# Mutations in a Minibinder Against a Flammeovirga STAS/SEC14 Domain-Containing Protein

The target is a STAS/SEC14 domain-containing protein from Flammeovirga.

Target sequence: MNKIYTCNAAVIDVTDFPIVTMTCLSENPTHQDIIEFKALKEKVFDKFDTPFVVIDDSSNIKWISSSARAEYGRLLNEHDKRYQNLLRAYFIVAPNKLMKVILNTMNKIFKREIRQYVYDDIDMARSFAELDSEVIKSISNVS

Starting binder sequence: NLEELIKEQDQIFKDFEDFMEEEMKAFDKIEERYERDDDDEDKEKEFEKAVDKLGKKFEDNAEKFEKKFKKQVAKLLKKLKKYNKRSEEDN

Structure prediction before any mutation:
């Protein structure tokens, strides 16, 4: 099974499943970049059949246009519904305060069905993701 | 015992959510400027400065909470790993 998936502006790495890492490679992802990312994410995530968590590393992003933000919001709303049975949480890296505000605004527009936590650095996000991945393991052992 | 560990995780995540929410409330009053037209560079720069200034106001508090959460998560992670190791070894 392939462990690393790439499109123009993003990488999805499943090497450490049930921790899945998504990394944005662009400082200014375009509307088209979001469309391509959506397709890649669905290709990868639709194959999962056990609980998992996502580290969403947006630390490279400096700005997102209004149209790209709108498309990303539609993506998140759709994917919350699509993956809520298995995707336990997003652990989002956003050291840029602007990105935190963007995420806060999007959370006011629609109800998020999947929990999200926002961190200044990847070490914090990874620590929380590792904690929850051990919980996933614990739950699996009980059944 | 697993139930207790999950309750500890829930509390840590709840405390972190409360911390995030407090920071975001401080940004709410400048959020209207963020919804302005992308073509207005002066307003975008003004917005970025306002966000940055407010963020610096919370830097010391954020650092304190970060150290607290790192310690709590590390401690609980060790407990969960021990629990899972024993479950793998039982019988």
């Amino acid at each position: 099974m392939n462990k690393i998936y790439t499109c123009n502006a993003a990488v999805i790495d499943v090497t450490d499943f049930p921790i899945v890492t998504m990394t944005c490679l662009s400082e200014n992802p375009t509307h088209q970049d979001i469309i391509e990312f959506k397709a890649l994410k669905e290709k990868v995530f639709d194959k999962f059949d056990t609980p998992f968590v996502v580290i969403d590393d947006s630390s490279n992003i400096k700005w997102i246009s209004s149209s790209a933000r709108a498309e990303y919001g539609r993506l998140l709303n759709e994917h919350d519904k699509r993956y809520q049975n298995l995707l336990r949480a997003y652990f989002i890296v956003a050291p840029n305060k602007l990105m935190k505000v963007i995420l806060n605004t999007m959370n006011k527009i629609f109800k998020r069905e999947i929990r999200q936590y926002v961190y200044d650095d990847i070490d914090m996000a990874r620590s929380f993701a590792e904690l929850d991945s051990e919980v996933i393991k614990s739950i699996s052992n009980v059944s | 015992n697993l139930e207790e560990l999950i309750k500890e995780q829930d509390q840590i995540f709840k405390d972190f959510e409360d911390f995030m929410e407090e920071e975001m409330k401080a940004f709410d009053k400048i959020e209207e400027r963020y919804e302005r037209d992308d073509d207005d560079e002066d307003k975008e720069k003004e917005f970025e400065k306002a966000v940055d200034k407010l963020g610096k106001k919370f830097e010391d508090n954020a650092e304190k909470f970060e150290k607290k959460f790192k310690k709590q998560v590390a401690k609980l992670l060790k407990k969960l790993k021990k629990y899972n190791k024993r479950s793998e070894e039982d019988n």

All structures and binding outcomes here are computed predictions, and none has been checked by experiment.

## 1. Mutant E23R, M24I, E66V

With E23R, M24I and E66V, predicted affinity decreases. In the binder's first helix, E23 forms a salt bridge with target K100, so arginine turns attraction into likely repulsion. I24 keeps target N104 but loses K100. In the second helix, V66 removes a negative charge near target D121 and still touches M124. The charge reversal is a plausible cause, though not an isolated one.

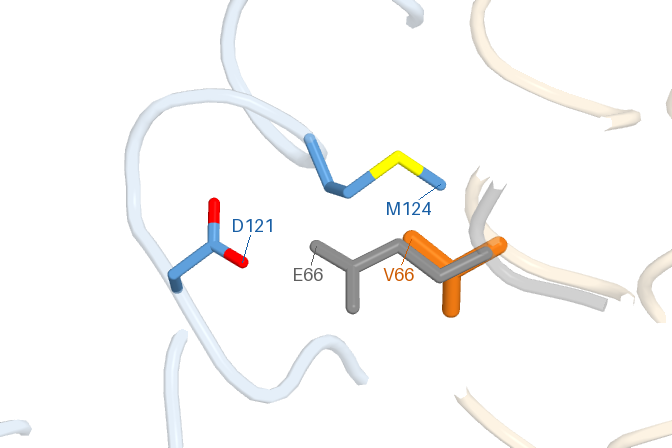
E66V beside target D121 and M124, with the old side chain gray, the new one orange and target residues blue. Here and below, any dashes link polar atoms that lie close in one sampled model; a bond that most other predictions lack is treated as absent in the text.

## 2. Mutant E48Q, L77I

E48Q and L77I improve predicted binding, and this mutant becomes the incumbent. Both lie in the second helix. Q48 only grazes target K62 and N96, while I77 retains target E130 and L131 but releases E134. The gain may be indirect, since binder E44 and K81 acquire salt bridges with target R69 and E130, respectively.

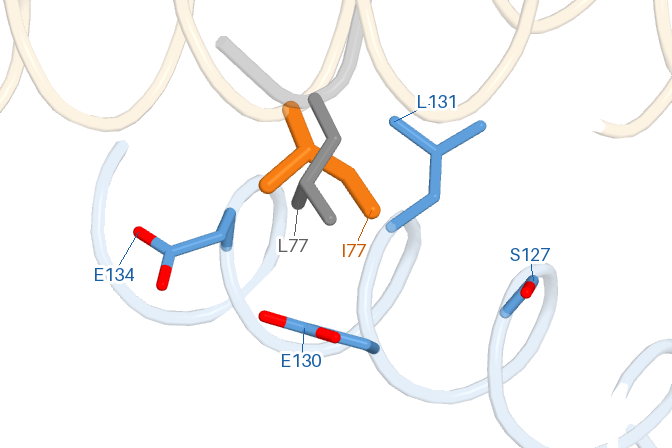
L77I with target S127, E130, L131 and E134.

## 3. Mutant M24K, F27T, V73Q

Predicted affinity decreases sharply with M24K, F27T and V73Q, and the complex can no longer be modelled reliably. In the incumbent, M24 rests against target K100 and N104, F27 against K97 and V101, and V73 against S127, F128 and L131. Making all three polar probably weakens hydrophobic packing on both helices and puts a lysine near the target's own.

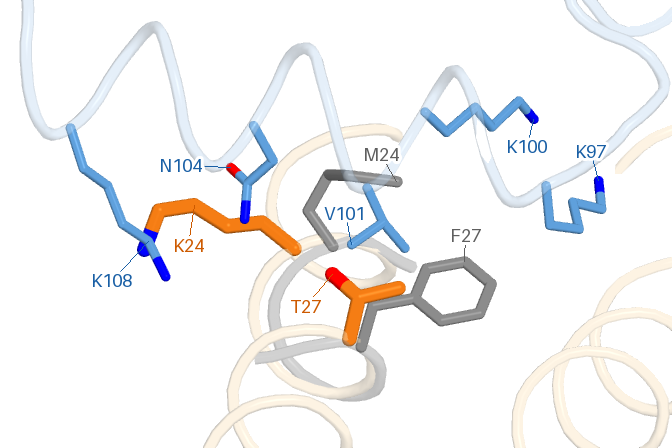
F27T and M24K laid onto the incumbent's pose, with target K97, K100, V101, N104 and K108.

## 4. Mutant I12D, F13I, M20F, Q48N

I12D, F13I, M20F and Q48N greatly reduce predicted binding, leaving the binder's placement uncertain. The first three alter one face of the first helix. Aspartate brings charge to a contact with target F128, isoleucine shrinks the side chain spanning target F91, Y117, F128 and L131, and phenylalanine adds rigid bulk at target Y117 and V118. These seem likelier causes than shortening the peripheral Q48.

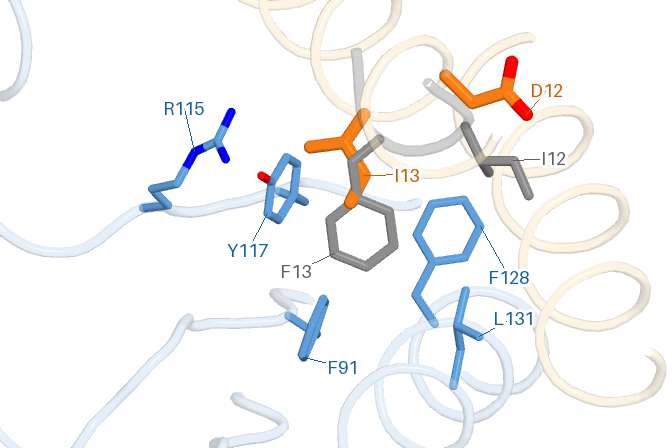
F13I and I12D laid onto the incumbent's pose, with target F91, R115, Y117, F128 and L131.

## 5. Mutant E17F, V51D, F69G, Y83L

For E17F, V51D, F69G and Y83L, the decrease in predicted affinity is large, and no dependable binding mode emerges. F17 cannot preserve the salt bridge to target R115, and D51 places charge where valine meets target K97 and V101. G69 removes a ring from target F128 and may loosen the helix, while L83 replaces the ring on target S138. Their separate effects are unknown.

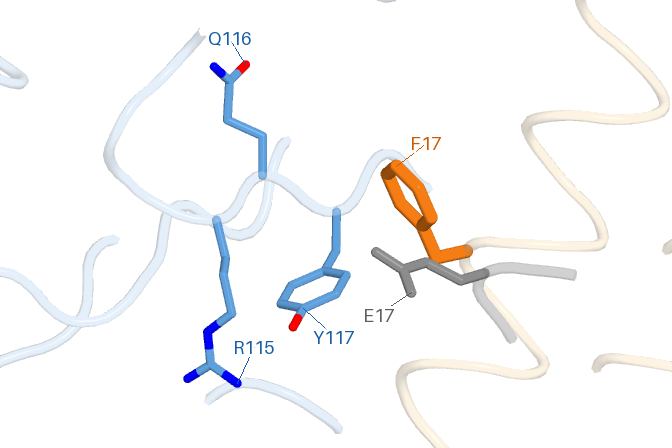
E17F with target R115, Q116 and Y117.

## 6. Mutant L2M, V51I, E66Q, L76K

Under L2M, V51I, E66Q and L76K, predicted binding is severely reduced, with no trustworthy model of the complex. The first two are conservative changes at target S138 and at target K97 and V101, and E66Q removes a like charge near target D120 and D121. L76K is the most suspect, because it puts a charge where leucine covers the hydrophobic target L131.

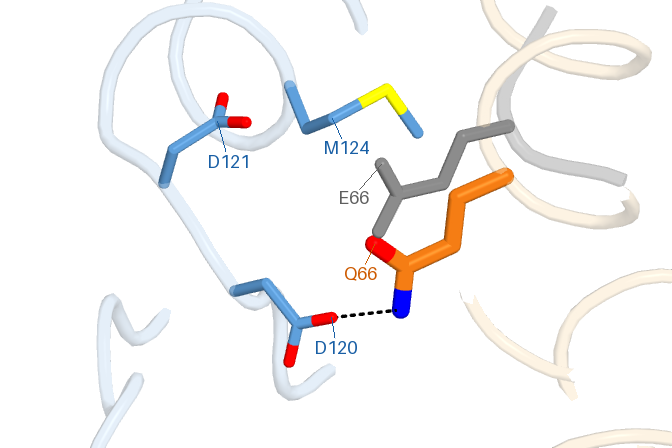
E66Q with target D120, D121 and M124.

## 7. Mutant L2F, E17Q, I77E, S87G

L2F, E17Q, I77E and S87G bring a steep decrease in predicted affinity, and the binding geometry is unresolved. Glutamate probably suits position 77 poorly, since its target neighbors are the acidic E130 and nonpolar L131. Q17 also forfeits the salt bridge to target R115. The other mutations affect the binder's ends, near target S138 and N141.

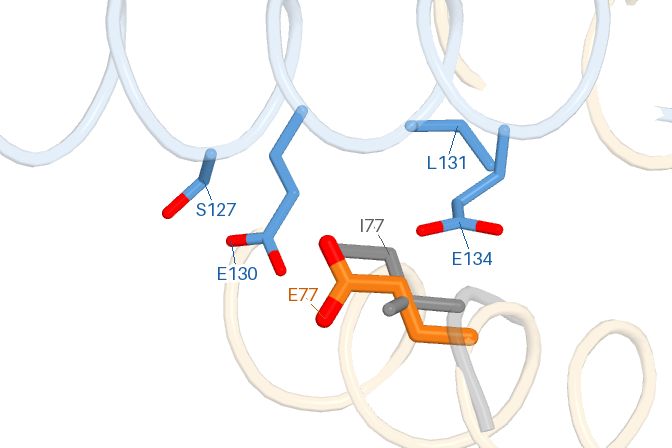
I77E laid onto the incumbent's pose, with target S127, E130, L131 and E134.

## 8. Mutant E44T, A62V, F69L

Predicted binding is reduced by E44T, A62V and F69L, all in the second helix. T44 loses both the packing on target W63 and the salt bridge to target R69, and V62 makes no lasting contact. L69 still reaches target F128, but binder F16 loses F128 and V118, and binder F13 loses L131. The ring at position 69 may therefore support the neighboring aromatic cluster.

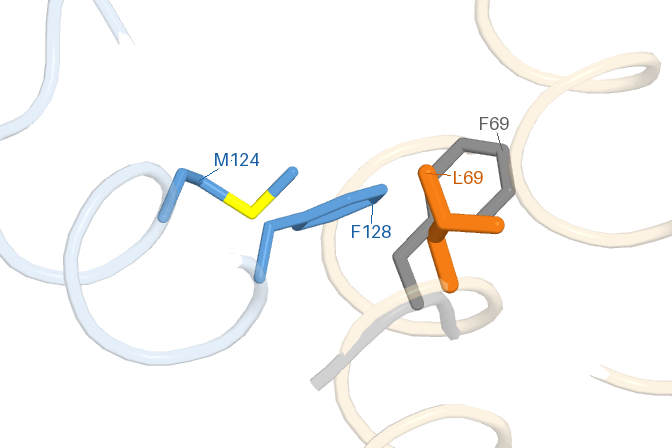
F69L with target M124 and F128.

## 9. Mutant F27Y, E44Q, E66N

Predicted affinity increases with F27Y, E44Q and E66N, giving a new incumbent. Y27 preserves the ring's packing on target K97 and V101. Q44 gives up the salt bridge to target R69 but, unlike threonine, stays on W63. N66 keeps target M124 without the charge near D120 and D121. That relief may help, although valine and glutamine here belong to weaker mutants, so neutrality alone guarantees nothing.

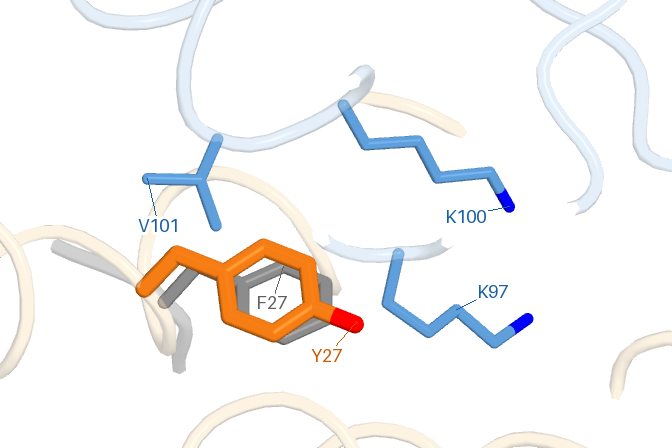
F27Y with target K97, K100 and V101.

## 10. Mutant D38F, V51D, L80Y

The combination of D38F, V51D and L80Y decreases predicted affinity. In the binder's loop, D38 hydrogen-bonds to target S66 and pairs with target R69. Phenylalanine trades these bonds for packing on target W63 and R69 and a backbone hydrogen bond to W63. D51 loses target V101, while Y80 adds target L131 and S138. The added contacts apparently do not offset the losses.

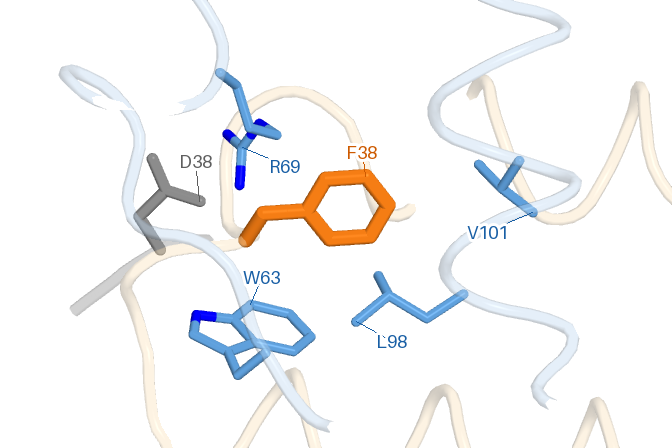
D38F, with the old binder laid onto the new pose, beside target W63, R69, L98 and V101.

## 11. Mutant Q9K, M20Q, Y83F

Q9K, M20Q and Y83F leave predicted binding essentially unchanged, so the incumbent stays. K9 converts a hydrogen bond with target D132 into a salt bridge and reaches V135, but approaches the positive target R88. Q20 loses target Y117 and hydrogen-bonds to the V118 backbone, while F83 adds target V142. Gains and costs may cancel.

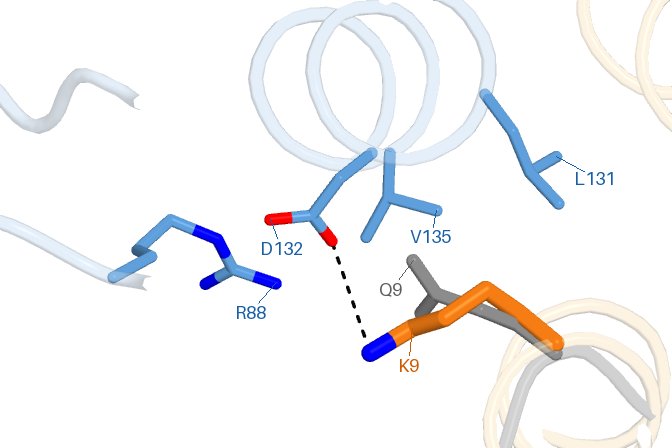
Q9K with target R88, L131, D132 and V135.

## 12. Mutant Q9K, E31V, Y83W, N84Q

With Q9K, E31V, Y83W and N84Q, predicted binding is improved, and all four are carried forward. K9 again pairs with target D132. V31 retains target T105 but loses V101 and the polar bonds to N104, T105 and K108. W83 extends from target S138 to N141 and V142, and Q84 keeps hydrogen bonds to target E134 and S138. Broader packing on the target's last helix, which binder I6 now touches at I139, may explain the gain.

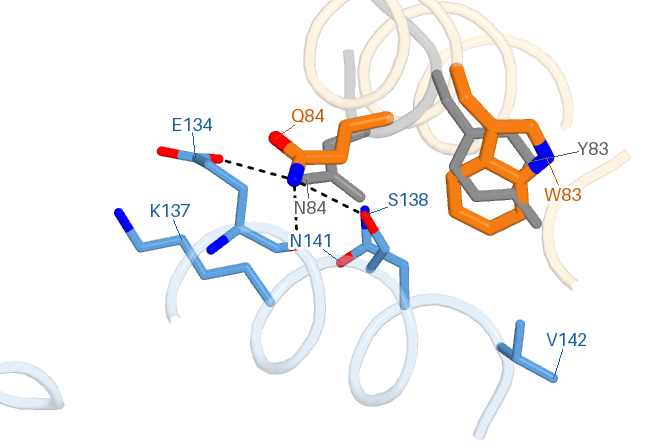
N84Q and Y83W with target E134, K137, S138, N141 and V142.

## 13. Mutant Q72A, W83Y

Predicted affinity holds roughly level after Q72A and W83Y, and neither is retained. Position 72 has no persistent target contact with either side chain. Restoring tyrosine at 83 keeps target S138 but releases N141 and V142, suggesting that tryptophan's extra reach is not by itself the source of the preceding gain.

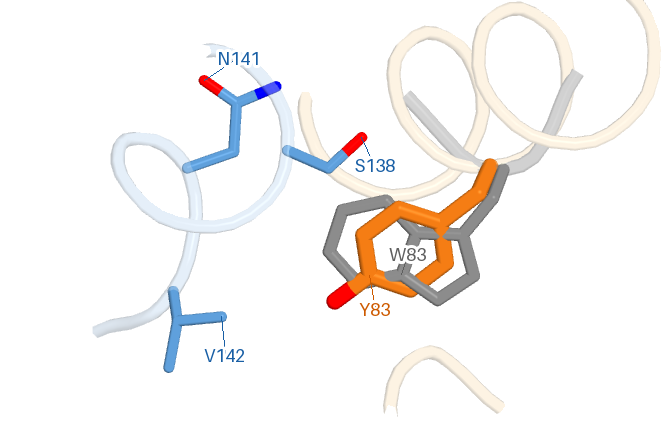
W83Y with target S138, N141 and V142.

## 14. Mutant F16Y, A74D

F16Y and A74D make no appreciable difference to predicted binding, and the incumbent stands. The new hydroxyl at position 16 can reach the target V118 backbone, and a hydrogen bond forms there. The ring keeps target Y119 and F128 but loses its packing on Y117 and V118, perhaps an even trade. D74 only brushes target S127.

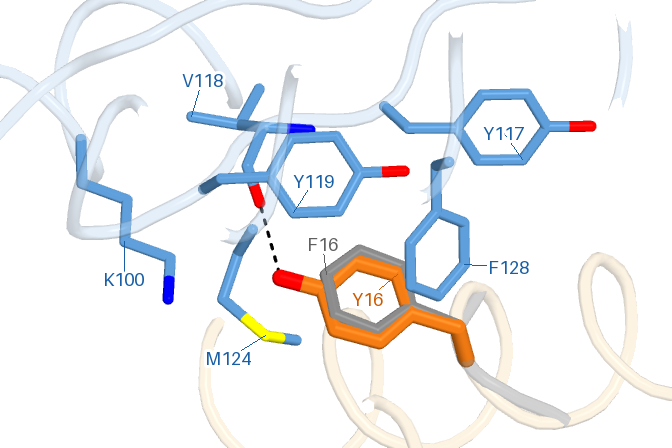
F16Y with target K100, Y117, V118, Y119, M124 and F128.

## 15. Mutant E23T, K25R, F47Y

Predicted affinity decreases when E23T, K25R and F47Y are combined. T23 loses the salt bridge that the incumbent makes with target K97, and R25 brings positive charge near target K108. Y47 retains target L98 but not W63 or I102, as though this nonpolar site accommodates a hydroxyl poorly. Any of the three could contribute.

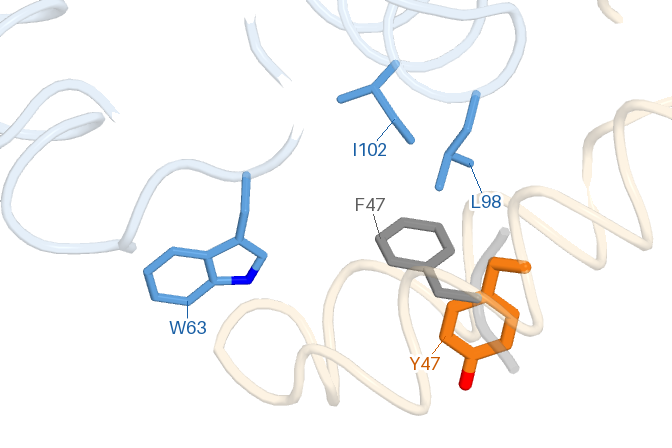
F47Y with target W63, L98 and I102.

## 16. Mutant F16Y, G55A

With F16Y and G55A, predicted binding is about the same, and the mutant is not adopted. Y16 again hydrogen-bonds to the target V118 backbone, this time lying against target Y117, Y119, M124 and F128. The new methyl group of A55 touches target K97. Both mutants carrying Y16 suggest that it is tolerated without clear benefit.

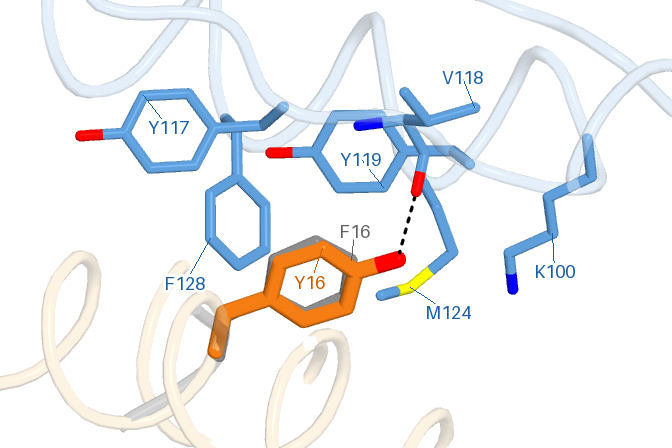
F16Y among target K100, Y117, V118, Y119, M124 and F128.

## The final design and what the predictions favor

The best design is mutant 12, which accumulates Q9K, F27Y, E31V, E44Q, E48Q, E66N, L77I, Y83W and N84Q. Its interface is modelled with confidence, and its predicted binding is greatly improved over the start.

Final binder sequence: NLEELIKEKDQIFKDFEDFMEEEMKAYDKIVERYERDDDDEDKQKEFQKAVDKLGKKFEDNAEKFNKKFKKQVAKLIKKLKKWQKRSEEDN

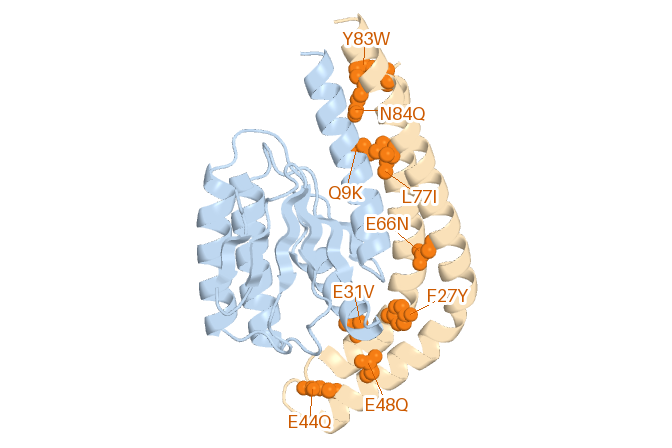
The final complex, with the target pale blue, the binder pale orange and side chains that differ from the start as orange spheres.

Because mutations come in groups, preferences at single positions remain inferences. The predictions favor a hydrophobic core over target F91, Y117, F128 and L131, with aromatic rings at binder positions 13, 16 and 69 and aliphatic side chains at 12, 73, 76 and 77. A second patch, around target W63, L98, V101 and I102, suits binder M24, a ring at 27, F47 and V51.

Around these patches, the predictions favor acidic binder residues at 23 and 28 facing the target's lysines, and D38 at target S66. Neutral amides fit at binder positions 44, 48 and 66, the last near target D120 and D121. Along the target's last helix, the best design places K9 at target D132, an aromatic ring at position 83 on S138, and Q84 at E134.

The changes to avoid are charged or small polar side chains in either hydrophobic patch, smaller replacements for the core rings, and positive charges at binder positions 23 to 25, beside target K100 and K108.